The target was a DNA-binding MarR family transcriptional regulator from Actinomycetes, possibly one domain of it: MNPAGDSATRGEESPPPYAAGAQLGWALAVVKRVFYDQVADSVRDLPGGPRGYLMLAALSLGRRPSQLALANQLGLDRTVVTYLLDELEAAGLVERRPDPSDRRARQVLITDAGSVALTEYSNRVGEDERRLLAPLTAAEAAAFSSMITRVARAAQNGPDAGGICPATDC

The starting binder was a nanobody, numbered sequentially along its chain: QVQLQESGGGLVQPGGSLRLSCIASGRTSDIYDIGWFRQVPGKERTFVSGIILSNGRTYYVNSVKGRFTISRDRAKNTVYLQMNSLKPEDTAVYYCAALDWWGRALYWGQGTQVTVSS

Folding the sequences together gives this model.
Amino acid sequence: MNPAGDSATRGEESPPPYAAGAQLGWALAVVKRVFYDQVADSVRDLPGGPRGYLMLAALSLGRRPSQLALANQLGLDRTVVTYLLDELEAAGLVERRPDPSDRRARQVLITDAGSVALTEYSNRVGEDERRLLAPLTAAEAAAFSSMITRVARAAQNGPDAGGICPATDC
Amino acid sequence: QVQLQESGGGLVQPGGSLRLSCIASGRTSDIYDIGWFRQVPGKERTFVSGIILSNGRTYYVNSVKGRFTISRDRAKNTVYLQMNSLKPEDTAVYYCAALDWWGRALYWGQGTQVTVSS
Repeated sequence: MNPAGDSATRGEESPPPYAAGAQLGWALAVVKRVFYDQVADSVRDLPGGPRGYLMLAALSLGRRPSQLALANQLGLDRTVVTYLLDELEAAGLVERRPDPSDRRARQVLITDAGSVALTEYSNRVGEDERRLLAPLTAAEAAAFSSMITRVARAAQNGPDAGGICPATDC
Repeated sequence: QVQLQESGGGLVQPGGSLRLSCIASGRTSDIYDIGWFRQVPGKERTFVSGIILSNGRTYYVNSVKGRFTISRDRAKNTVYLQMNSLKPEDTAVYYCAALDWWGRALYWGQGTQVTVSS
């Protein structure tokens, strides 16, 4: 027992965080906003900004999707995709070629210049991620990234997902 | 939750001008940009123009570049679409939409009719 110092100190214990989900929801919103702002700044000179970045990343996988397939894969409005591809092609980062199996269809490809640009922007986004996770040790950052990715993948497959895969490897 | 309300549509002669307004209310923390879309009856809705909320960058489809200007008044939580040199082909219901990071339209307004006819 603690006879002398015990009488006053129990009043200082905080209750558990209030209602489940409130602290998690707050944390997710803050982290998302900070990360999105950092990435948007890092890729500001890329046509389409973050969406241009995601489009180049999708195309770097070596697939040659049609514009419709790319829109469906990324969950984007078809005419938003057309706009983004027009801007990226004007910048020399992508190109559209006739589909050899269907001359009415166009395949979308990343160019060599697009691949170089993607590497440069990927380095910047990687720095943004490291800055975001800087309060964590390296081991904690790796665990955090693994765990949140696992949760996100499960959520995409759930009954109320409504989610669009942000990456091409769904 | 975000609510969007368009106004400013109307009837105008070819070559004329209109300014559309989109008033956004509610929390915009999940919204990356505000975009304008338009729909001709019986056809799919198509993208027109957008403005990124964090940095103010604007973007336009080729058919409206040089004629339409999107802008934002942060104090009024309002996005404008100034439409100049209007053509009969611009006749449509115009909708504003709140888009997330990935470009999904999370919220839509009710639309405002623009008619370009003599």

The site was largely helical. The nanobody's CDR3 lay against the target's Y36, V39, P50 and L54, while its framework covered the target's T79, V80 and Y83. Between these patches, the target's R51 met all three CDRs. Further salt bridges joined binder D30, E44 and K65 to target K32, R78 and E87, respectively. Every structure and outcome here was computed, with no binding measured.

## Variant 1: Y32R+G103N

Binder Y32, in CDR1, rested on the target's P50 and R51, while G103, in CDR3, grazed the target's R51 and L76. The pair was predicted to be severely damaging, and no reliable complex emerged. Arginine may have been repelled by R51, or asparagine may have crowded the loop.

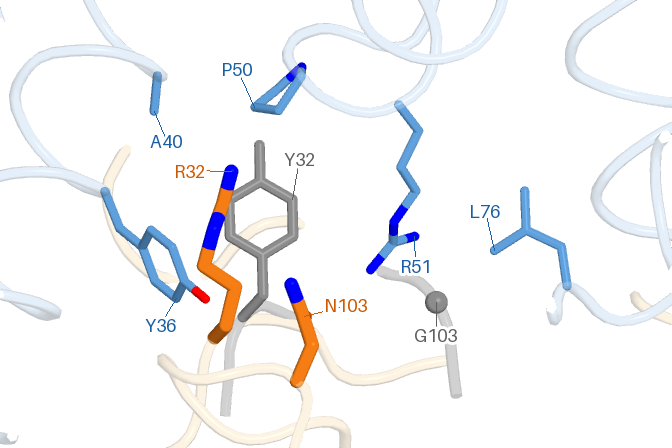
Y32R+G103N laid onto the earlier pose near target P50, R51 and L76, with old side chains gray, new ones orange and target residues blue. Throughout, dashed lines are the polar contacts of just the one model drawn; the text follows the consensus of the predictions, so the two can differ.

## Variant 2: R104S

In CDR3, R104 lay against the target's I164. Serine was computed to be unfavorable. It only brushed the target's G75, and binder Y32 lost touch with target R51. The short side chain probably lacked arginine's reach.

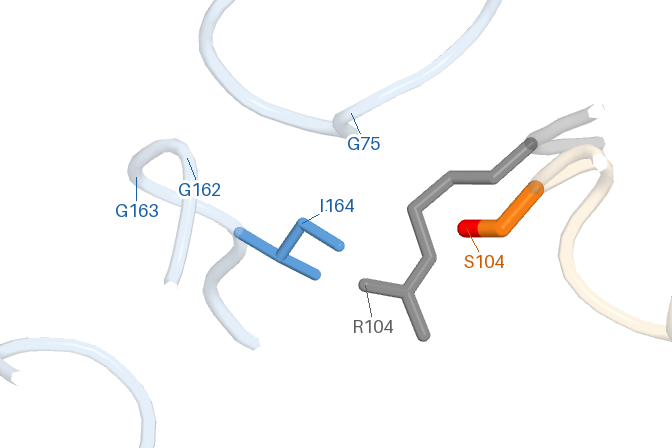
R104S beside target G75 and I164.

## Variant 3: R104I

Isoleucine replaced the same arginine next to the target's I164, a mutation predicted to be damaging. The I164 contact survived and binder W102 gained a hydrogen bond to target Y36, but the pose shifted. Binder F37, F47 and R57 lost their contacts with target V80, Y83 and R44, respectively. Hydrophobic contact with I164 was apparently no substitute for arginine.

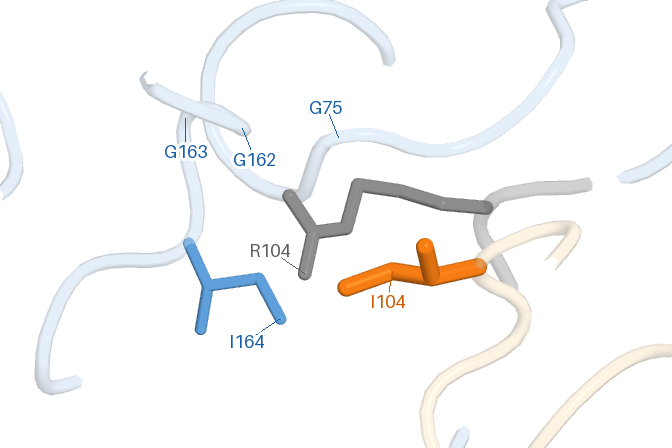
R104I beside target G75 and I164.

## Variant 4: R104A

This mutation trimmed binder R104, the neighbor of target I164, to a methyl group. It was computed to be unfavorable. Alanine skimmed the target's G75 and L76; binder W102 gained the hydrogen bond to target Y36, while binder Y32 left target R51. All three substitutions suggested that arginine's length or charge helped seat CDR3.

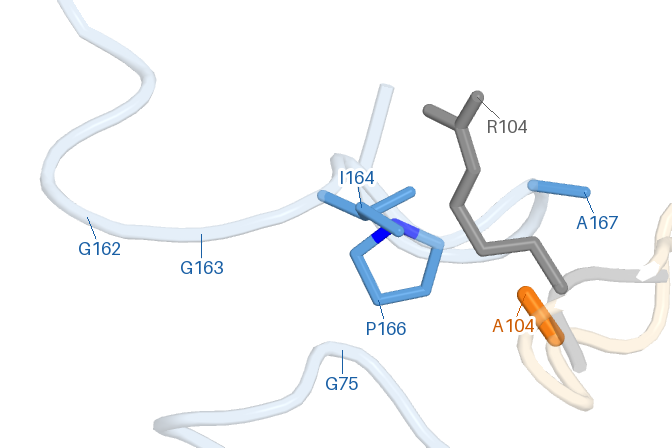
R104A beside target G75, I164 and P166.

## Variant 5: D33N+Y59P

Binder D33, in CDR1, formed a salt bridge with the target's R51. Y59, in CDR2, hydrogen-bonded to that arginine and leaned on the target's Y83. Changing both was predicted to be highly damaging, leaving the binding mode uncertain. Asparagine removed the charge and proline the hydroxyl and aromatic ring, so R51 plausibly lost support from both.

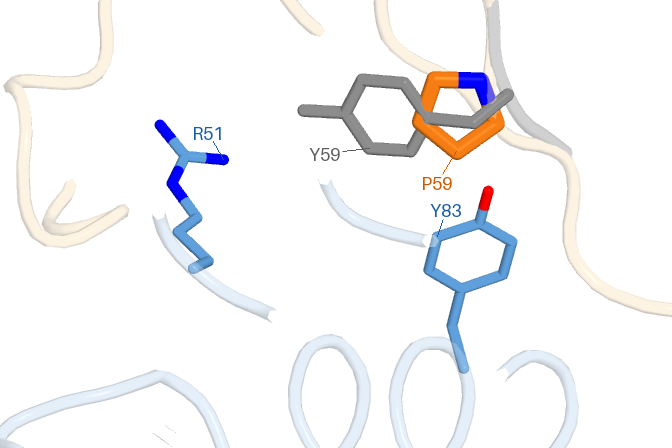
Y59P laid onto the earlier pose near target R51 and Y83.

## Variant 6: Y32V+W102Y

Binder Y32 touched the target's P50 and R51, and W102, in CDR3, touched the target's Y36, L54 and P166. This combination was computed to be strongly unfavorable, with no dependable placement. Both side chains shrank, perhaps leaving too little surface against the nonpolar patch.

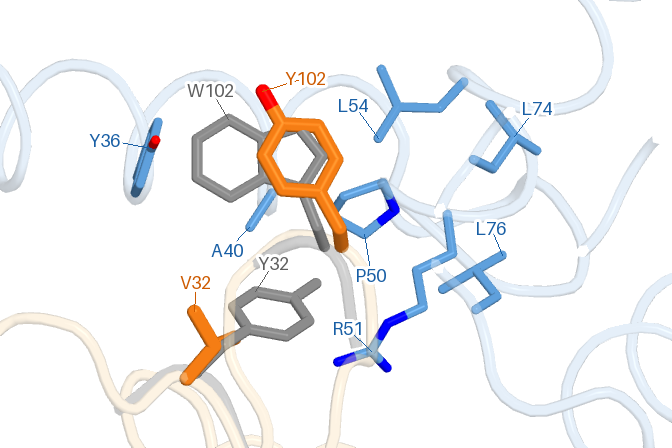
Y32V+W102Y near target Y36, P50, R51 and L54.

## Variant 7: Y32M+S54Y

Here binder Y32, beside the target's P50 and R51, changed along with S54, a CDR2 residue in marginal contact with the target's D37. Together the mutations were predicted to be very damaging, and the nanobody could not be placed with confidence. Either losing a ring at 32 or adding bulk at 54 could have been responsible.

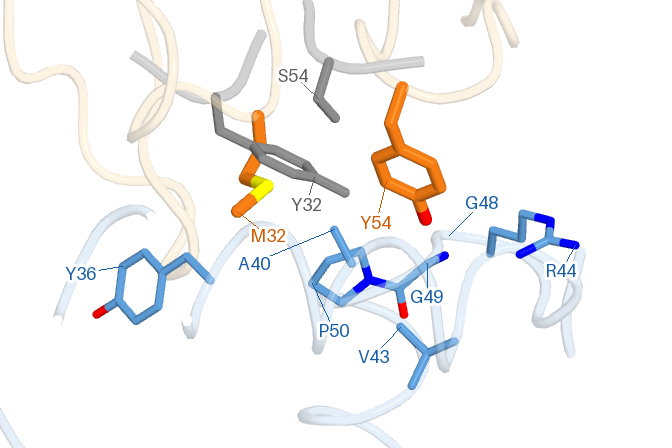
Y32M+S54Y near target Y36, A40, R44 and P50.

## Variant 8: D33Q+D100V

Both binder aspartates engaged the target's R51, D33 by a salt bridge and D100, in CDR3, by a backbone hydrogen bond. Their replacement was computed to be deeply unfavorable and gave no trustworthy pose. Valine retains the backbone groups, so the loss of negative charge near R51, or an altered loop shape, seemed the likelier cause.

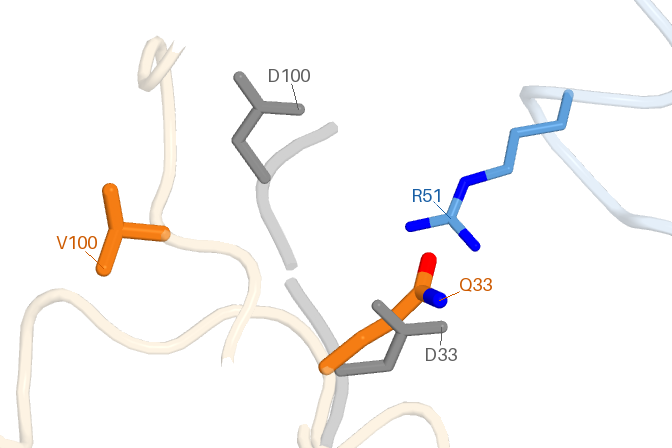
D33Q+D100V laid onto the earlier pose near target R51.

## Variant 9: D30Q+R104Y

Binder D30, in CDR1, paired with the target's K32, and R104 met the target's I164. The variant was predicted to be severely damaging, without a well-defined complex. Glutamine could not form the salt bridge and position 104 had already proved sensitive, so both mutations may have contributed.

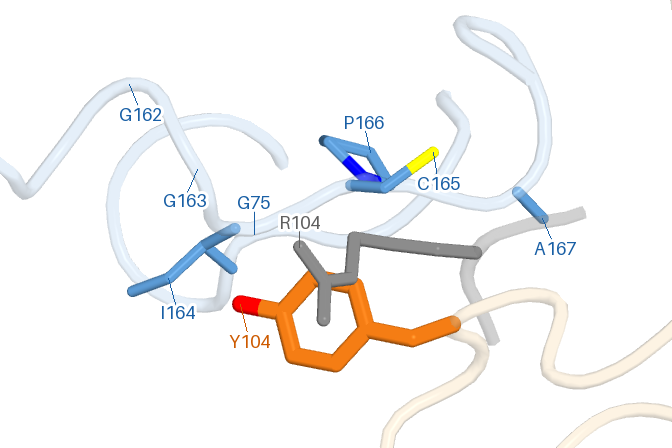
R104Y beside target G75, I164 and P166.

## Variant 10: R57N+G103Y

In CDR2, R57 hydrogen-bonded to the backbone of the target's R44, while binder G103 sat just within reach of target R51 and L76. The pair was computed to be strongly unfavorable, and its docking was unresolved. Asparagine may have been too short for that bond, or tyrosine too large for glycine's place.

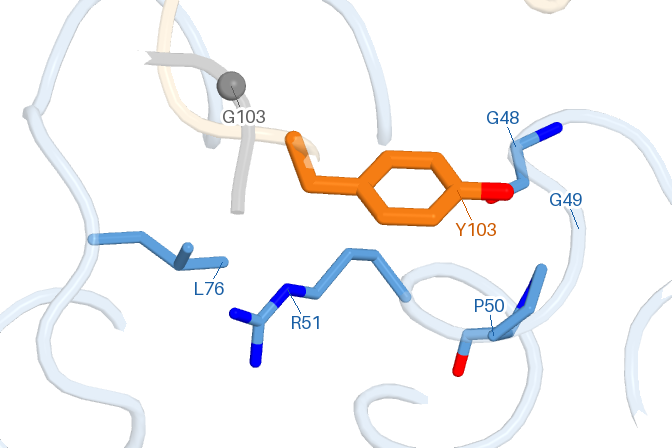
G103Y near target P50, R51 and L76.

## Variant 11: D30W+Y59F

Binder D30 made the salt bridge to target K32, and Y59 contacted target R51 and Y83. These mutations were predicted to be highly damaging, with no credible pose. Phenylalanine kept the ring but lacked the hydroxyl, and tryptophan lacked the charge; either polar loss might have mattered.

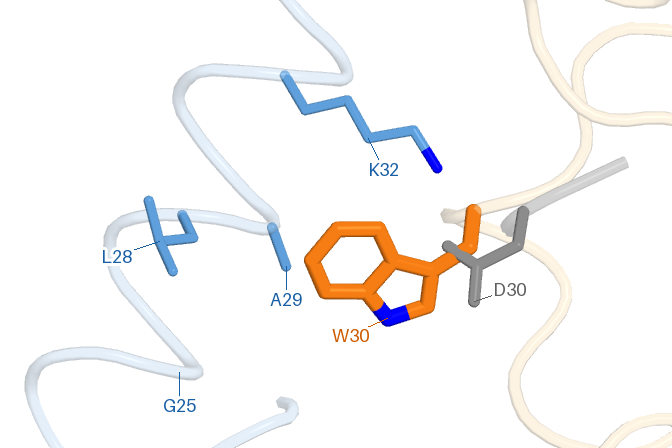
D30W near target L28, A29 and K32.

## Variant 12: W101F

In CDR3, W101 sat against the target's Y36, V39 and P50, with its backbone hydrogen-bonded to target R51. Phenylalanine was predicted to be strongly advantageous, and this variant became the running best.

F101 kept those contacts and added the target's A40. Binder W102 reached target P50 and binder R104 hydrogen-bonded to the backbone of target L74, although binder Y32 lost target R51. The smaller, wholly nonpolar ring probably fitted the patch better, letting the loop settle.

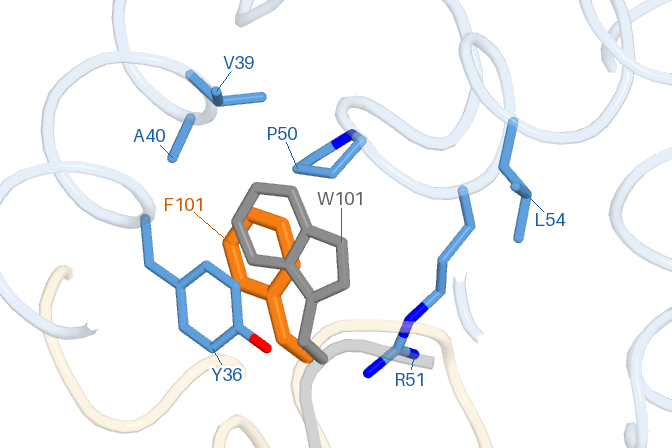
W101F among target Y36, V39, A40 and P50.

## Variant 13: L99F

Binder L99, in CDR3, made only glancing contact with the target's R51. Against the running best, now carrying F101, phenylalanine was computed to be unfavorable.

F99 reached the target's V80, and binder F37 and R45 gained contacts with target T79. However, F37 lost target D77 and V80, and the salt bridge from binder D30 to target K32 disappeared. The new ring may have displaced existing packing as it added its own.

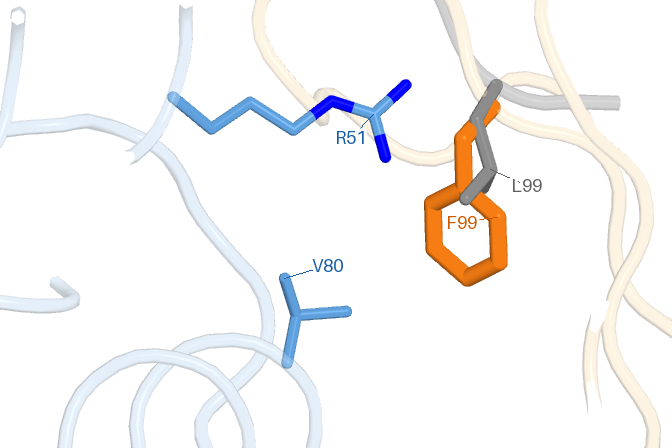
L99F near target R51 and V80.

## Variant 14: F101W+R104E

Binder F101 occupied the target's Y36, V39, A40 and P50 patch, while R104 now bonded to the backbone of target L74 and touched G75. The pair was predicted to be severely damaging, with no reliable complex. Restoring tryptophan alone would have recreated the starting design, which did dock, so the further loss pointed to R104E. Glutamate cannot donate arginine's hydrogen bonds.

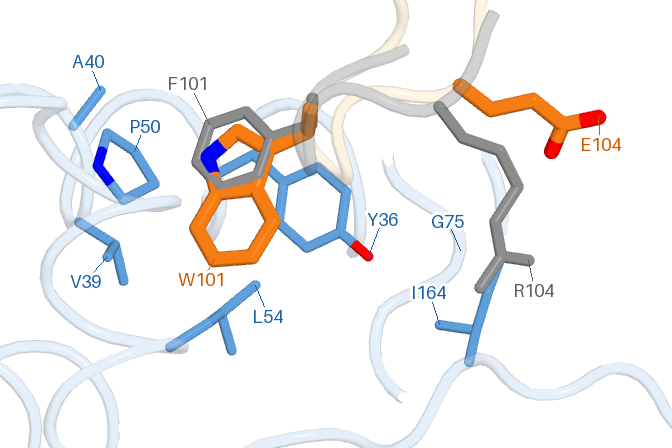
F101W+R104E near target Y36, V39, P50 and G75.

## Variant 15: G103E+R104S

Binder G103 lightly touched target R51 and L76, and R104 engaged target L74 and G75. This variant was computed to be very unfavorable, its placement uncertain. R104S alone had kept a pose in the starting design, so glutamate may have added strain, though the backgrounds differed.

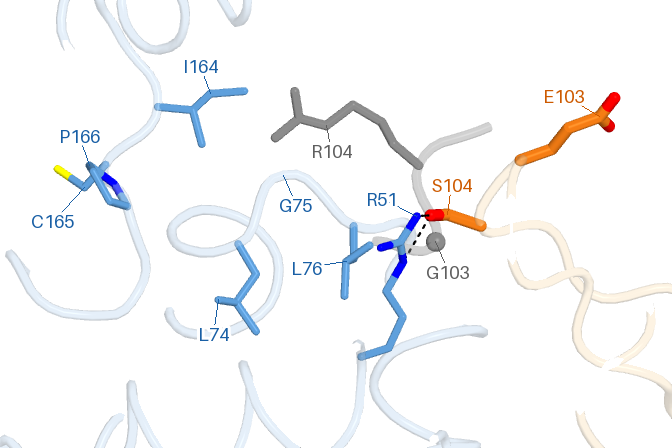
G103E+R104S near target R51, L74, G75 and L76.

## Variant 16: F101E+G103Q

Binder F101 covered the nonpolar patch around target Y36 and P50, with G103 close to target R51 and L76. The mutations were predicted to be heavily damaging, and no convincing pose remained. Burying a carboxylate would probably be costly, and glutamine may also have crowded the loop.

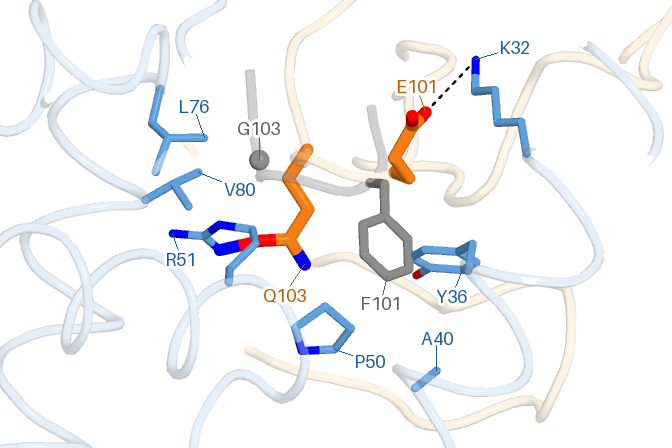
F101E+G103Q near target Y36, A40, P50, R51 and L76.

## Variant 17: L99F+A105I

Binder L99 grazed the target's R51, while A105, also in CDR3, had no consistent target contact. The combination was computed to be favorable and became the running best.

F99 met the target's V80 and I105 lay against the target's D77, while binder R104 lost its hydrogen bond to target L74. Unlike with L99F alone, binder F37 kept its packing and D30 its salt bridge. A105I therefore made the difference in the presence of F99, perhaps by bracing the loop, but it was never tested by itself.

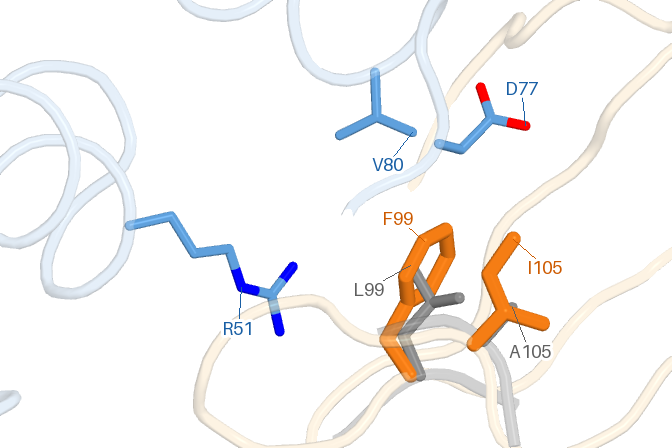
L99F+A105I near target R51, D77 and V80.

## The resulting design

The overall best carried L99F+W101F+A105I: QVQLQESGGGLVQPGGSLRLSCIASGRTSDIYDIGWFRQVPGKERTFVSGIILSNGRTYYVNSVKGRFTISRDRAKNTVYLQMNSLKPEDTAVYYCAAFDFWGRILYWGQGTQVTVSS

It had a confidently modelled interface and was predicted to be strongly advantageous relative to the start.

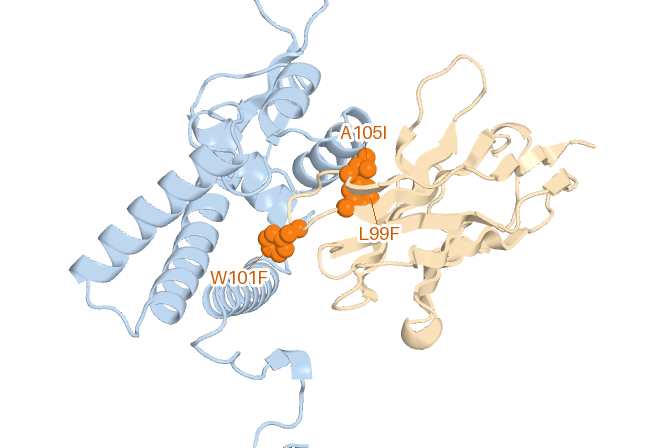
The final complex, with the target pale blue, the binder pale orange and the side chains that differ from the start as orange spheres.

The predictions favored aromatic CDR3 residues over the target's Y36, V39, A40, P50 and L54: phenylalanine in preference to tryptophan at binder 101, with W102 retained beside it. On the target's D77, T79, V80 and Y83 surface, they favored the framework's F37 and F47, supplemented by F99 when I105 accompanied it.

Around these patches, the preferred models kept polar partners. Binder D33, Y59 and the D100 and F101 backbones held target R51, and binder R57 reached the backbone of target R44. Binder D30, E44 and K65 matched target K32, R78 and E87, although the latter two pairings were never tested.

The predictions argued against replacing binder R104, even though its contacts varied between models, and against L99F without A105I. They also disfavored removing the acidic residues, changing Y32 or Y59, enlarging G103, shrinking W102 or charging position 101, but those warnings came from paired mutations and could not be assigned to single positions.